Scientist: The target is a bacterial CsbD family protein: MNWDQIEGRWKQMRGHVKREWGRLTDDDLDEIEGQQEKLVGLVQEAYGVKREEADRQVRNWFDRL

The starting binder is an antibody Fv, numbered sequentially along each chain: VH: DVQLVESGGGLVQPGGSRKLSCAASGFTFSDSRMHWVRQAPEMGLEWVAYISSIDGFTYYGDTVKGRFTISRDNPKNTLFLQMTSLRSEDTAMYYCARESVDLGDPILFLGYWGQGTSVTVSS VL: NIMLTQSPSSLAVSAGERVTMSCKSTQSLVTYDGREQFLAWYQQKPGQSPKLLIYWATNRASGVPDRFTGSGSGTDFTLTINSVQPEDLAVYYCHQRKKRHTFGGGTKLEIK

Modelled complex:
């Protein structure tokens, strides 16, 4: 699966994101719209991690799909 | 010390415009999620608007959506609320608020509040 | 929209008494991973700005006395003041942030 496929299926995929990052709100998930960089930024903000760490978390999650 | 100082309030006629400012100090403003919350005289709290630290995501309460714009100037450590098409029900104390951090861990709730600036919409 | 209903709207007690107040949500405030609740409590003393008391439903904010306890989960939440002090005279608000942001209508606490 690639990020274009996640973006096209965001309604279905946002449930998986919620389970991975429980601090993300419904408003946050609406703003992500399946876009990788938005997800990375919101994870960074909600968990207080550096961008490199947030990026690593998102890539690891993506690889497990 | 975290400080939030609102300004720009005052008396405005219905249909008018006003821009509120919140000067921030004592923390890294550019990393903080920021809010406006208002309180009409002798009433409860009403959330107005929120701006994220990332990409400027903004959210609005239903009563102000389309009339108010939240924005930030990170180099100047300043939060703004541009208000237009003001109505009498917009009369309130407007608070600037910051989401708190506990030992580097975001708590995602409003631990720091300014003293507020009063807006009165009256003909 | 998520609505919050607080009860009672006001109450008066003597210093030293135990007080409980309720906040009920129209939807569950549990995070989807089940770990936390998107609910906080604030205290607003007369003429002052609100002050955060409790976050994530049960965690006391820094500097908040241990007589304040948040409890509950899902849709039903309680703020308890173990032994009310004269300085606890305030209005207490609950706040959710799971979807948008909503405050309850407040509970006014008076000290006899």
């Amino acid at each position: 699966m690639n990020w274009d496929q996640i973006e096209g299926r965001w309604k279905q995929m946002r449930g998986h994101v919620k389970r991975e990052w429980g601090r993300l709100t419904d408003d946050d998930l609406d703003e992500i719209e399946g876009q990788q960089e938005k997800l990375v930024g919101l994870v960074q903000e909600a968990y207080g991690v550096k961008r490199e760490e947030a990026d690593r978390q998102v890539r690891n999650w993506f690889d497990r799909l | 010390d975290v400080q939030l100082v609102e300004s720009g309030g005052g008396l405005v006629q219905p249909g008018g415009s006003r821009k509120l400012s919140c000067a921030a100090s004592g923390f890294t403003f550019s990393d903080s999620r920021m809010h406006w919350v208002r309180q009409a005289p002798e009433m409860g709290l009403e959330w107005v608007a929120y701006i994220s630290s990332i990409d400027g995501f903004t959210y609005y309460g239903d009563t102000v959506k389309g009339r108010f714009t939240i924005s930030r100037d990170n180099p100047k450590n300043t939060l703004f609320l541009q208000m237009t098409s003001l109505r009498s029900e917009d009369t309130a104390m407007y608070y600037c608020a910051r989401e708190s951090v506990d030992l580097g861990d975001p708590i995602l709730f409003l631990g720091y509040w300014g003293q507020g600036t009063s807006v009165t919409v009256s003909s | 929209n998520i609505m919050l209903t607080q009860s009672p709207s006001s109450l008066a007690v003597s210093a030293g008494e135990r007080v409980t107040m309720s906040c009920k949500s129209t939807q569950s405030l549990v995070t989807y991973d089940g770990r936390e609740q998107f609910l906080a409590w604030y205290q607003q003393k007369p003429g002052q700005s609100p002050k955060l008391l409790i976050y994530w439903a049960t965690n006391r904010a820094s500097g908040v006395p241990d007589r304040f306890t948040g409890s509950g989960s899902g849709t039903d939440f309680t703020l308890t003041i173990n032994s009310v002090q004269p300085e606890d005279l305030a209005v207490y608000y609950c706040h959710q942030r799971k979807k948008r942001h909503t405050f309850g209508g407040g509970t006014k606490l008076e000290i006899k």

How does it sit?

Colleague: Heavy CDR-H1 and CDR-H2 face the target's acidic D27, D28, E31 and E45. Heavy CDR-H3 reaches R23 and A46 to G48, while the light chain covers K18 to D27. All structures and outcomes here are computed predictions, untested by experiment.

Scientist: Heavy P106 rests against target A46, Y47 and G48, and its backbone hydrogen-bonds to R23. Is P106L likely to make the binder stickier?

Colleague: No, likely less sticky. Leucine keeps only Y47, and neighboring heavy D105 loses its salt bridge to R23. Proline's rigid ring probably holds this loop in shape.

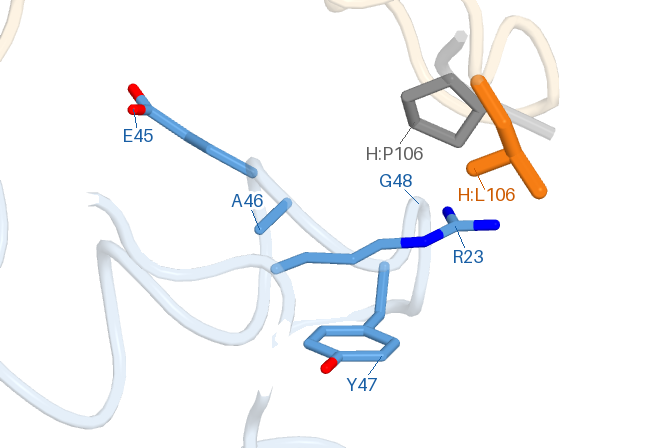
Heavy P106L near target R23 and E45 to G48, with the old side chain gray, the new one orange and target residues blue. Only one of the repeated predictions is pictured each time, with dashes for its possible hydrogen bonds; the text counts only contacts that most of the models share.

Scientist: Heavy S53 hydrogen-bonds to target E45, heavy I54 touches G41, and light F38 contacts R23 and T25. Will the target be bound less tightly after heavy S53T and I54L with light F38Y?

Colleague: Yes, far less tightly, by prediction. Threonine keeps the E45 bonds, leucine adds L42, and tyrosine hydrogen-bonds to the target backbone from G22 to L24. These apparent gains don't explain the drop, and no single mutation can be blamed.

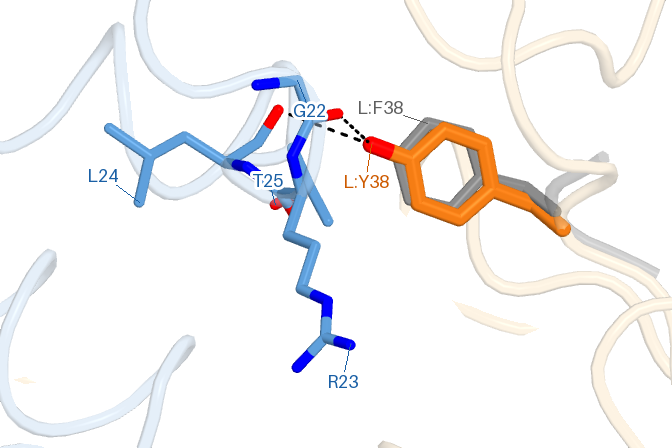
Light F38Y near target G22 to T25.

Scientist: Could light F38L alone, replacing that ring beside target R23 and T25, give a tighter hold?

Colleague: No, the predicted hold stays similar. Leucine makes no lasting contact, while bonds elsewhere come and go. The ring seems dispensable.

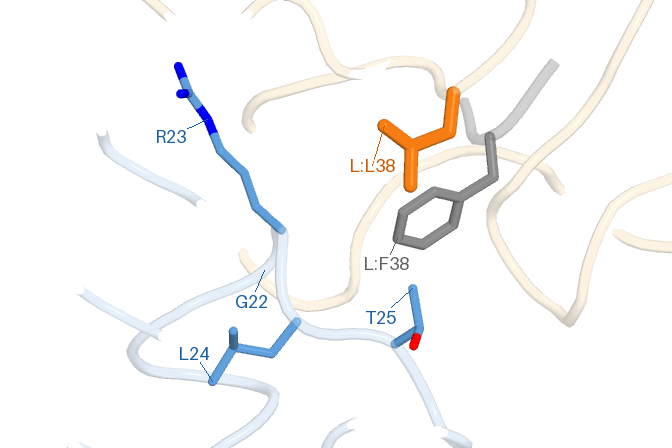
Light F38L near target G22 to T25.

Scientist: Light Y32 leans on target K18. Up, down or flat: how does Y32F affect binding?

Colleague: Flat, as modelled. Phenylalanine keeps K18 and also reaches R19, so the hydroxyl apparently contributes little.

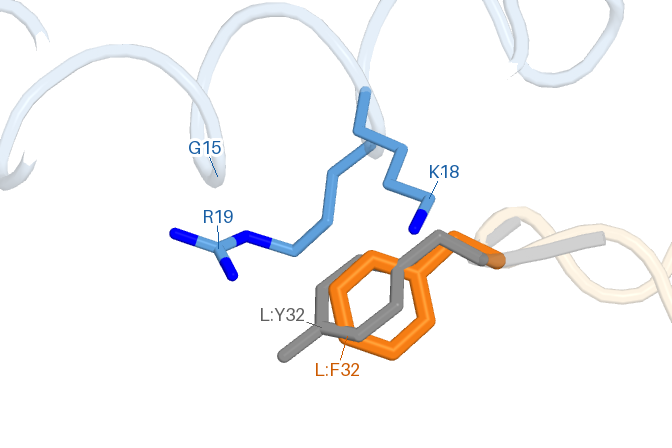
Light Y32F near target G15, K18 and R19.

Scientist: Heavy L108 touches target R23. Is L108V likely to make the binder stickier?

Colleague: No, likely less sticky. Valine only grazes E45 and A46, and heavy S53 loses its backbone bond to E45. The shorter side chain may not fill the space.

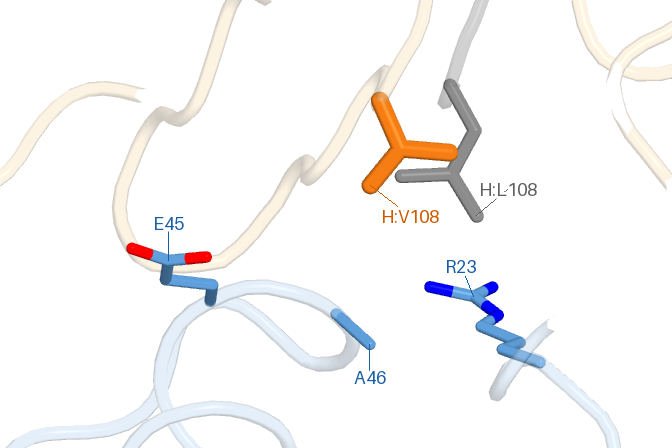
Heavy L108V near target R23, E45 and A46.

Scientist: Heavy R33 forms salt bridges with target D28 and E45. Will the target be bound less tightly after R33H?

Colleague: No, it is predicted to be bound more tightly, making this the best design so far. Histidine hydrogen-bonds to E45, and heavy S52 gains a bond to E31. The smaller residue may let the neighboring loop resettle, though the contacts don't clearly explain why that outweighs the lost salt bridges.

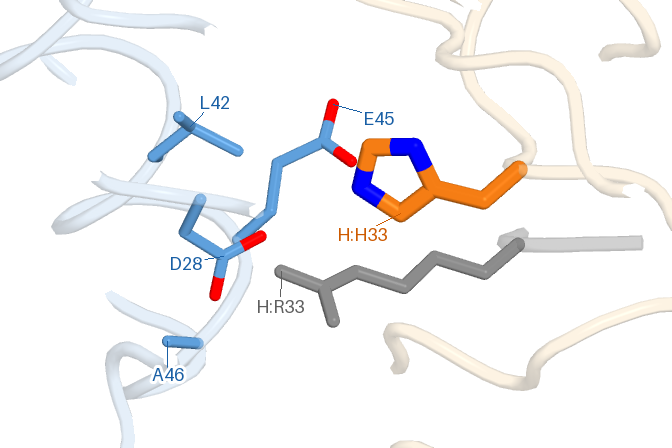
Heavy R33H near target D28, L42, E45 and A46.

Scientist: In that design, heavy Y50 skims target E31, heavy F57 lies against D30 and E31, and light E36 pairs with R23. Could heavy Y50H and F57H with light E36D tighten the hold?

Colleague: No, a much looser hold is expected. Heavy H50 has no stable contact and H57 keeps only E31, although light D36 preserves the salt bridge. Smaller rings may cover the helix less well, but the mutations aren't separated.

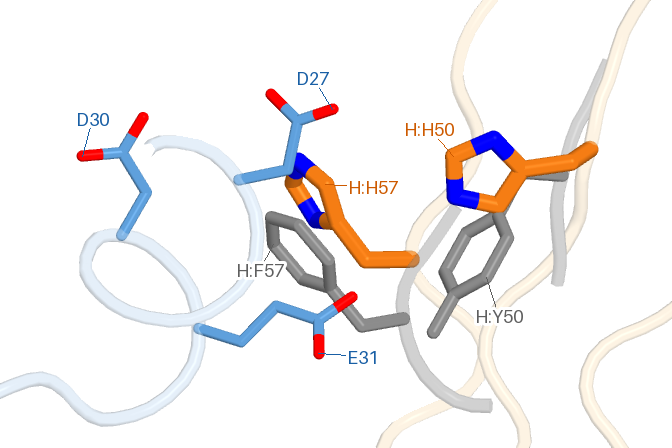
Heavy F57H and Y50H near target D27, D30 and E31.

Scientist: Heavy S53 still hydrogen-bonds to target E45. Is binding up, down or flat with S53H?

Colleague: Sharply down in the prediction. Histidine keeps the bond and presses against E45, while heavy L108 loses R23. The contacts leave so large a drop unexplained, though histidine may fit poorly with heavy H33 also bonding to E45.

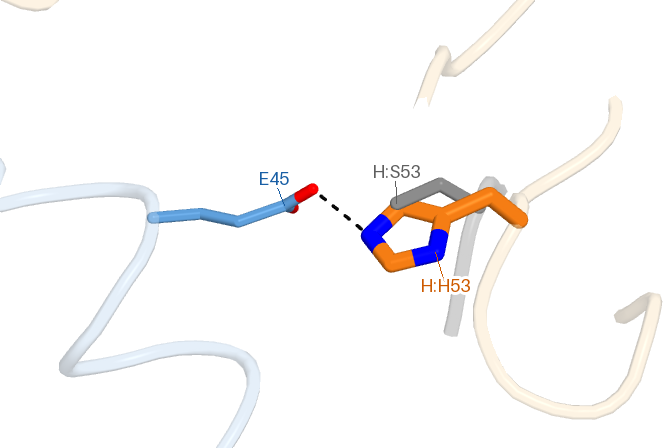
Heavy S53H beside target E45.

Scientist: Heavy Y59 sits against target D27. Is Y59K likely to make the binder stickier?

Colleague: No, likely unchanged. Lysine forms salt bridges with D27 and D30, but light R100 loses its own with D27. One positive partner may simply replace another.

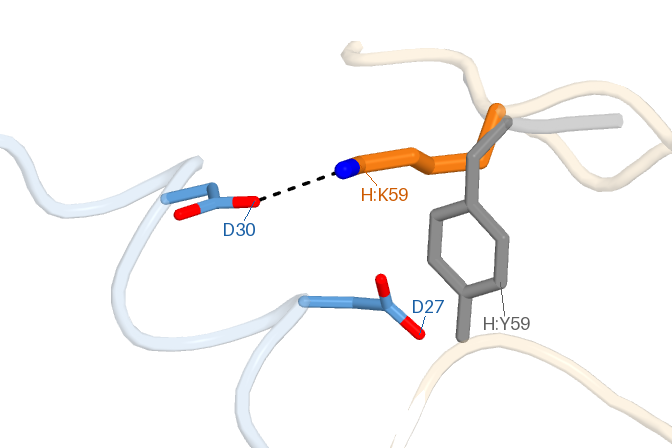
Heavy Y59K near target D27 and D30.

Scientist: Heavy H33 and S53 both bond to target E45, and Y59 touches D27. Will the target be bound less tightly after heavy H33R, S53H and Y59K together?

Colleague: No, more tightly in the model, and this mutant becomes the best design so far. Arginine bridges to D28 and E45 again, histidine bonds to and rests on E45, and lysine pairs with D27 and D30. Positive charge plausibly suits this acidic face. No mutation earns sole credit, but H53's effect seems to depend on its neighbors.

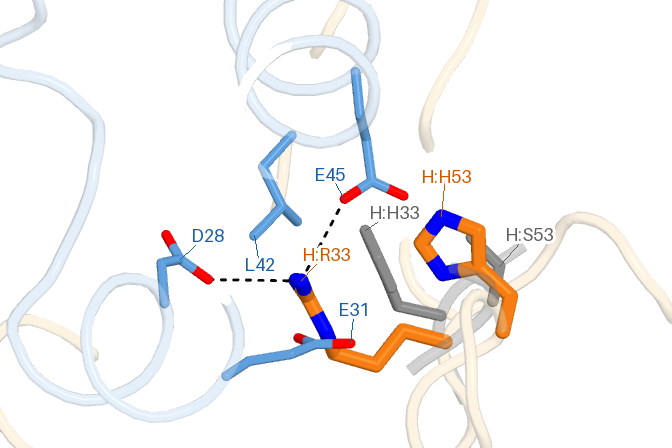
Heavy H33R and S53H near target D28, E31, L42 and E45.

Scientist: From there, heavy G104 bonds backbone to backbone with target G48, light W56 lies against R23, and light R100's backbone bonds to D27. Could heavy G104R with light W56R and R100A give a tighter hold?

Colleague: No, a far looser one is predicted. The G48 bond disappears, heavy L103 leaves V49 and K50, and light A100 hardly reaches D27. Light R56 puts positive charge beside R23, so repulsion is a plausible contributor.

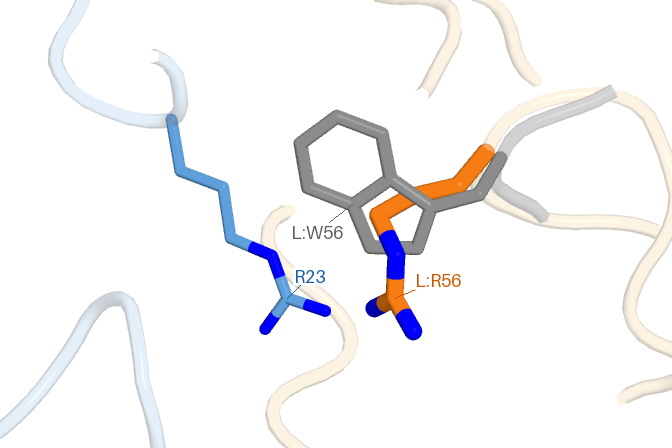
Light W56R beside target R23.

Scientist: Heavy S52 hydrogen-bonds to target E31, heavy L108 now contacts E45 and A46, and light F38 touches R23 and T25. Up, down or flat for heavy S52G and L108F with light F38L?

Colleague: Down, as computed. Glycine loses the E31 bond, phenylalanine keeps both contacts, and leucine retains only T25. Since F38L was neutral earlier, the missing hydroxyl or the bulkier ring seems the likelier cause.

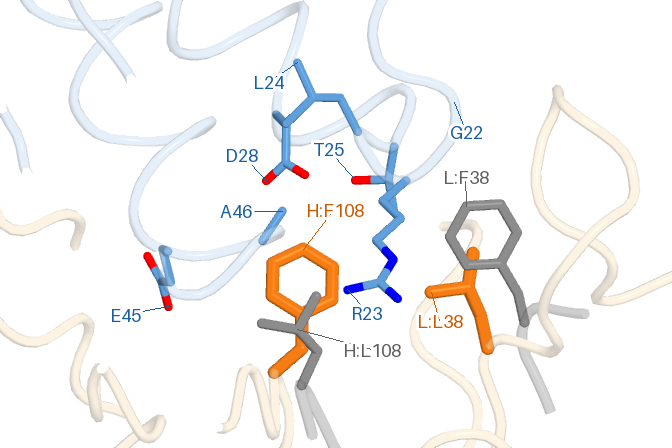
Heavy L108F and light F38L near target G22 to T25, D28, E45 and A46.

Scientist: Heavy G104 holds target G48, light D33 touches G22, and light K98 brushes T25 and D26. Are heavy G104H with light D33T and K98Y likely to make the binder stickier?

Colleague: No, likely unchanged. Histidine loses the G48 bond, and both new light residues make only glancing contact. That bond appears expendable, so losing it probably doesn't account for the G104R mutant's drop.

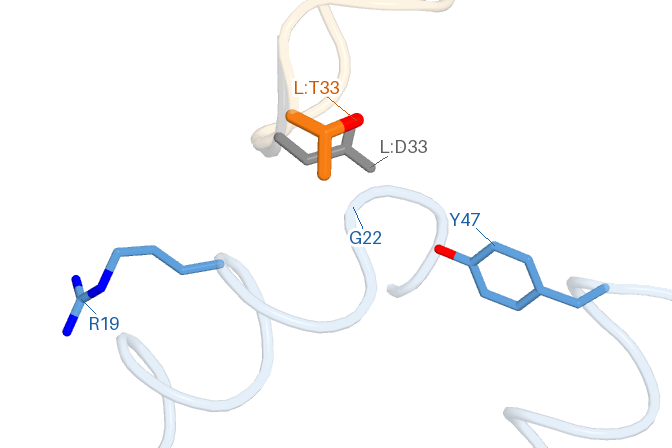
Light D33T near target R19, G22 and Y47.

Scientist: Heavy V101 contacts target E45, light Y32 meets K18, and light F38 covers R23 and T25. Will the target be bound less tightly after heavy V101S with light Y32A and F38L?

Colleague: No, tighter binding is predicted, so this is now the best design so far. Serine hydrogen-bonds to E45's backbone, alanine keeps K18 and gains a backbone bond with G22, and leucine just skims T25. Smaller side chains may let the backbones approach, though the credit can't be divided.

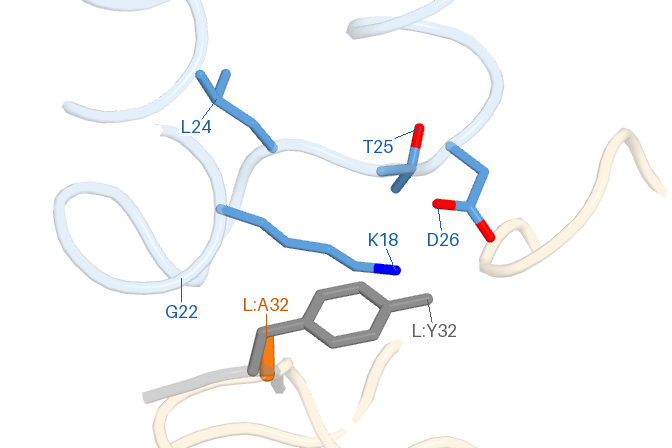
Light Y32A near target K18, G22 and L24 to D26.

Scientist: Heavy H53 bonds to target E45, heavy F57 contacts D30 and E31, and light A32 meets K18 and G22. Could heavy H53S and F57Y with light A32F tighten the hold?

Colleague: No, the modelled hold stays similar. Serine still bonds to E45, tyrosine keeps both contacts, and phenylalanine retains the G22 backbone bond, which therefore doesn't require a small residue.

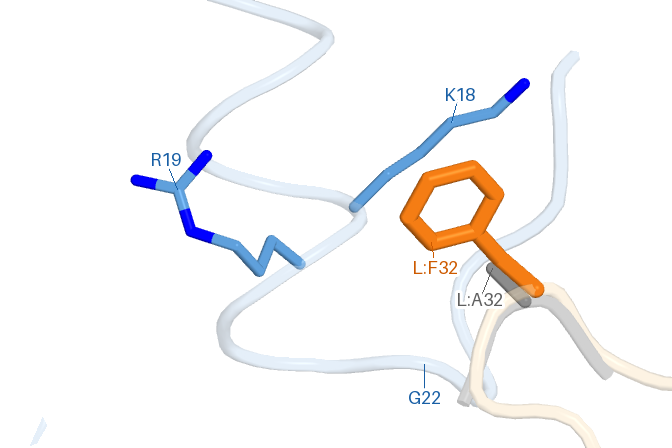
Light A32F near target K18, R19 and G22.

Scientist: Which design comes out best overall?

Colleague: The one carrying heavy S53H, Y59K and V101S with light Y32A and F38L, and with heavy R33 restored. It is predicted to bind far better than the start, with a confidently modelled interface: VH: DVQLVESGGGLVQPGGSRKLSCAASGFTFSDSRMHWVRQAPEMGLEWVAYISHIDGFTKYGDTVKGRFTISRDNPKNTLFLQMTSLRSEDTAMYYCARESSDLGDPILFLGYWGQGTSVTVSS VL: NIMLTQSPSSLAVSAGERVTMSCKSTQSLVTADGREQLLAWYQQKPGQSPKLLIYWATNRASGVPDRFTGSGSGTDFTLTINSVQPEDLAVYYCHQRKKRHTFGGGTKLEIK

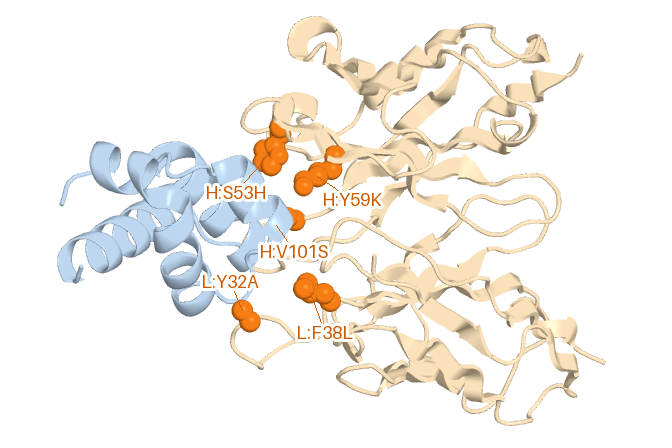
The final complex, with the target pale blue, the binder pale orange and side chains that differ from the start as orange spheres.

Scientist: So what does this target want from a binder?

Colleague: The predictions favor positive and hydrogen-bonding side chains on its acidic face, chosen in combination: heavy R33 for D28, K59 for D27 and D30, S52 for E31, and H53 or S53 with S101 for E45. They favor keeping heavy P106 and L108 against E45 to G48, and phenylalanine or tyrosine at heavy 57 over D30 and E31. Target R23 is met by acidic light E36 and aromatic W56, while light 32 tolerates small or aromatic residues near K18 and G22.

They disfavor leucine at heavy 106, valine at heavy 108, and histidine at both heavy 33 and 53. Less certainly, because these came in groups, they argue against positive charge beside target R23 and smaller rings at heavy 50 and 57.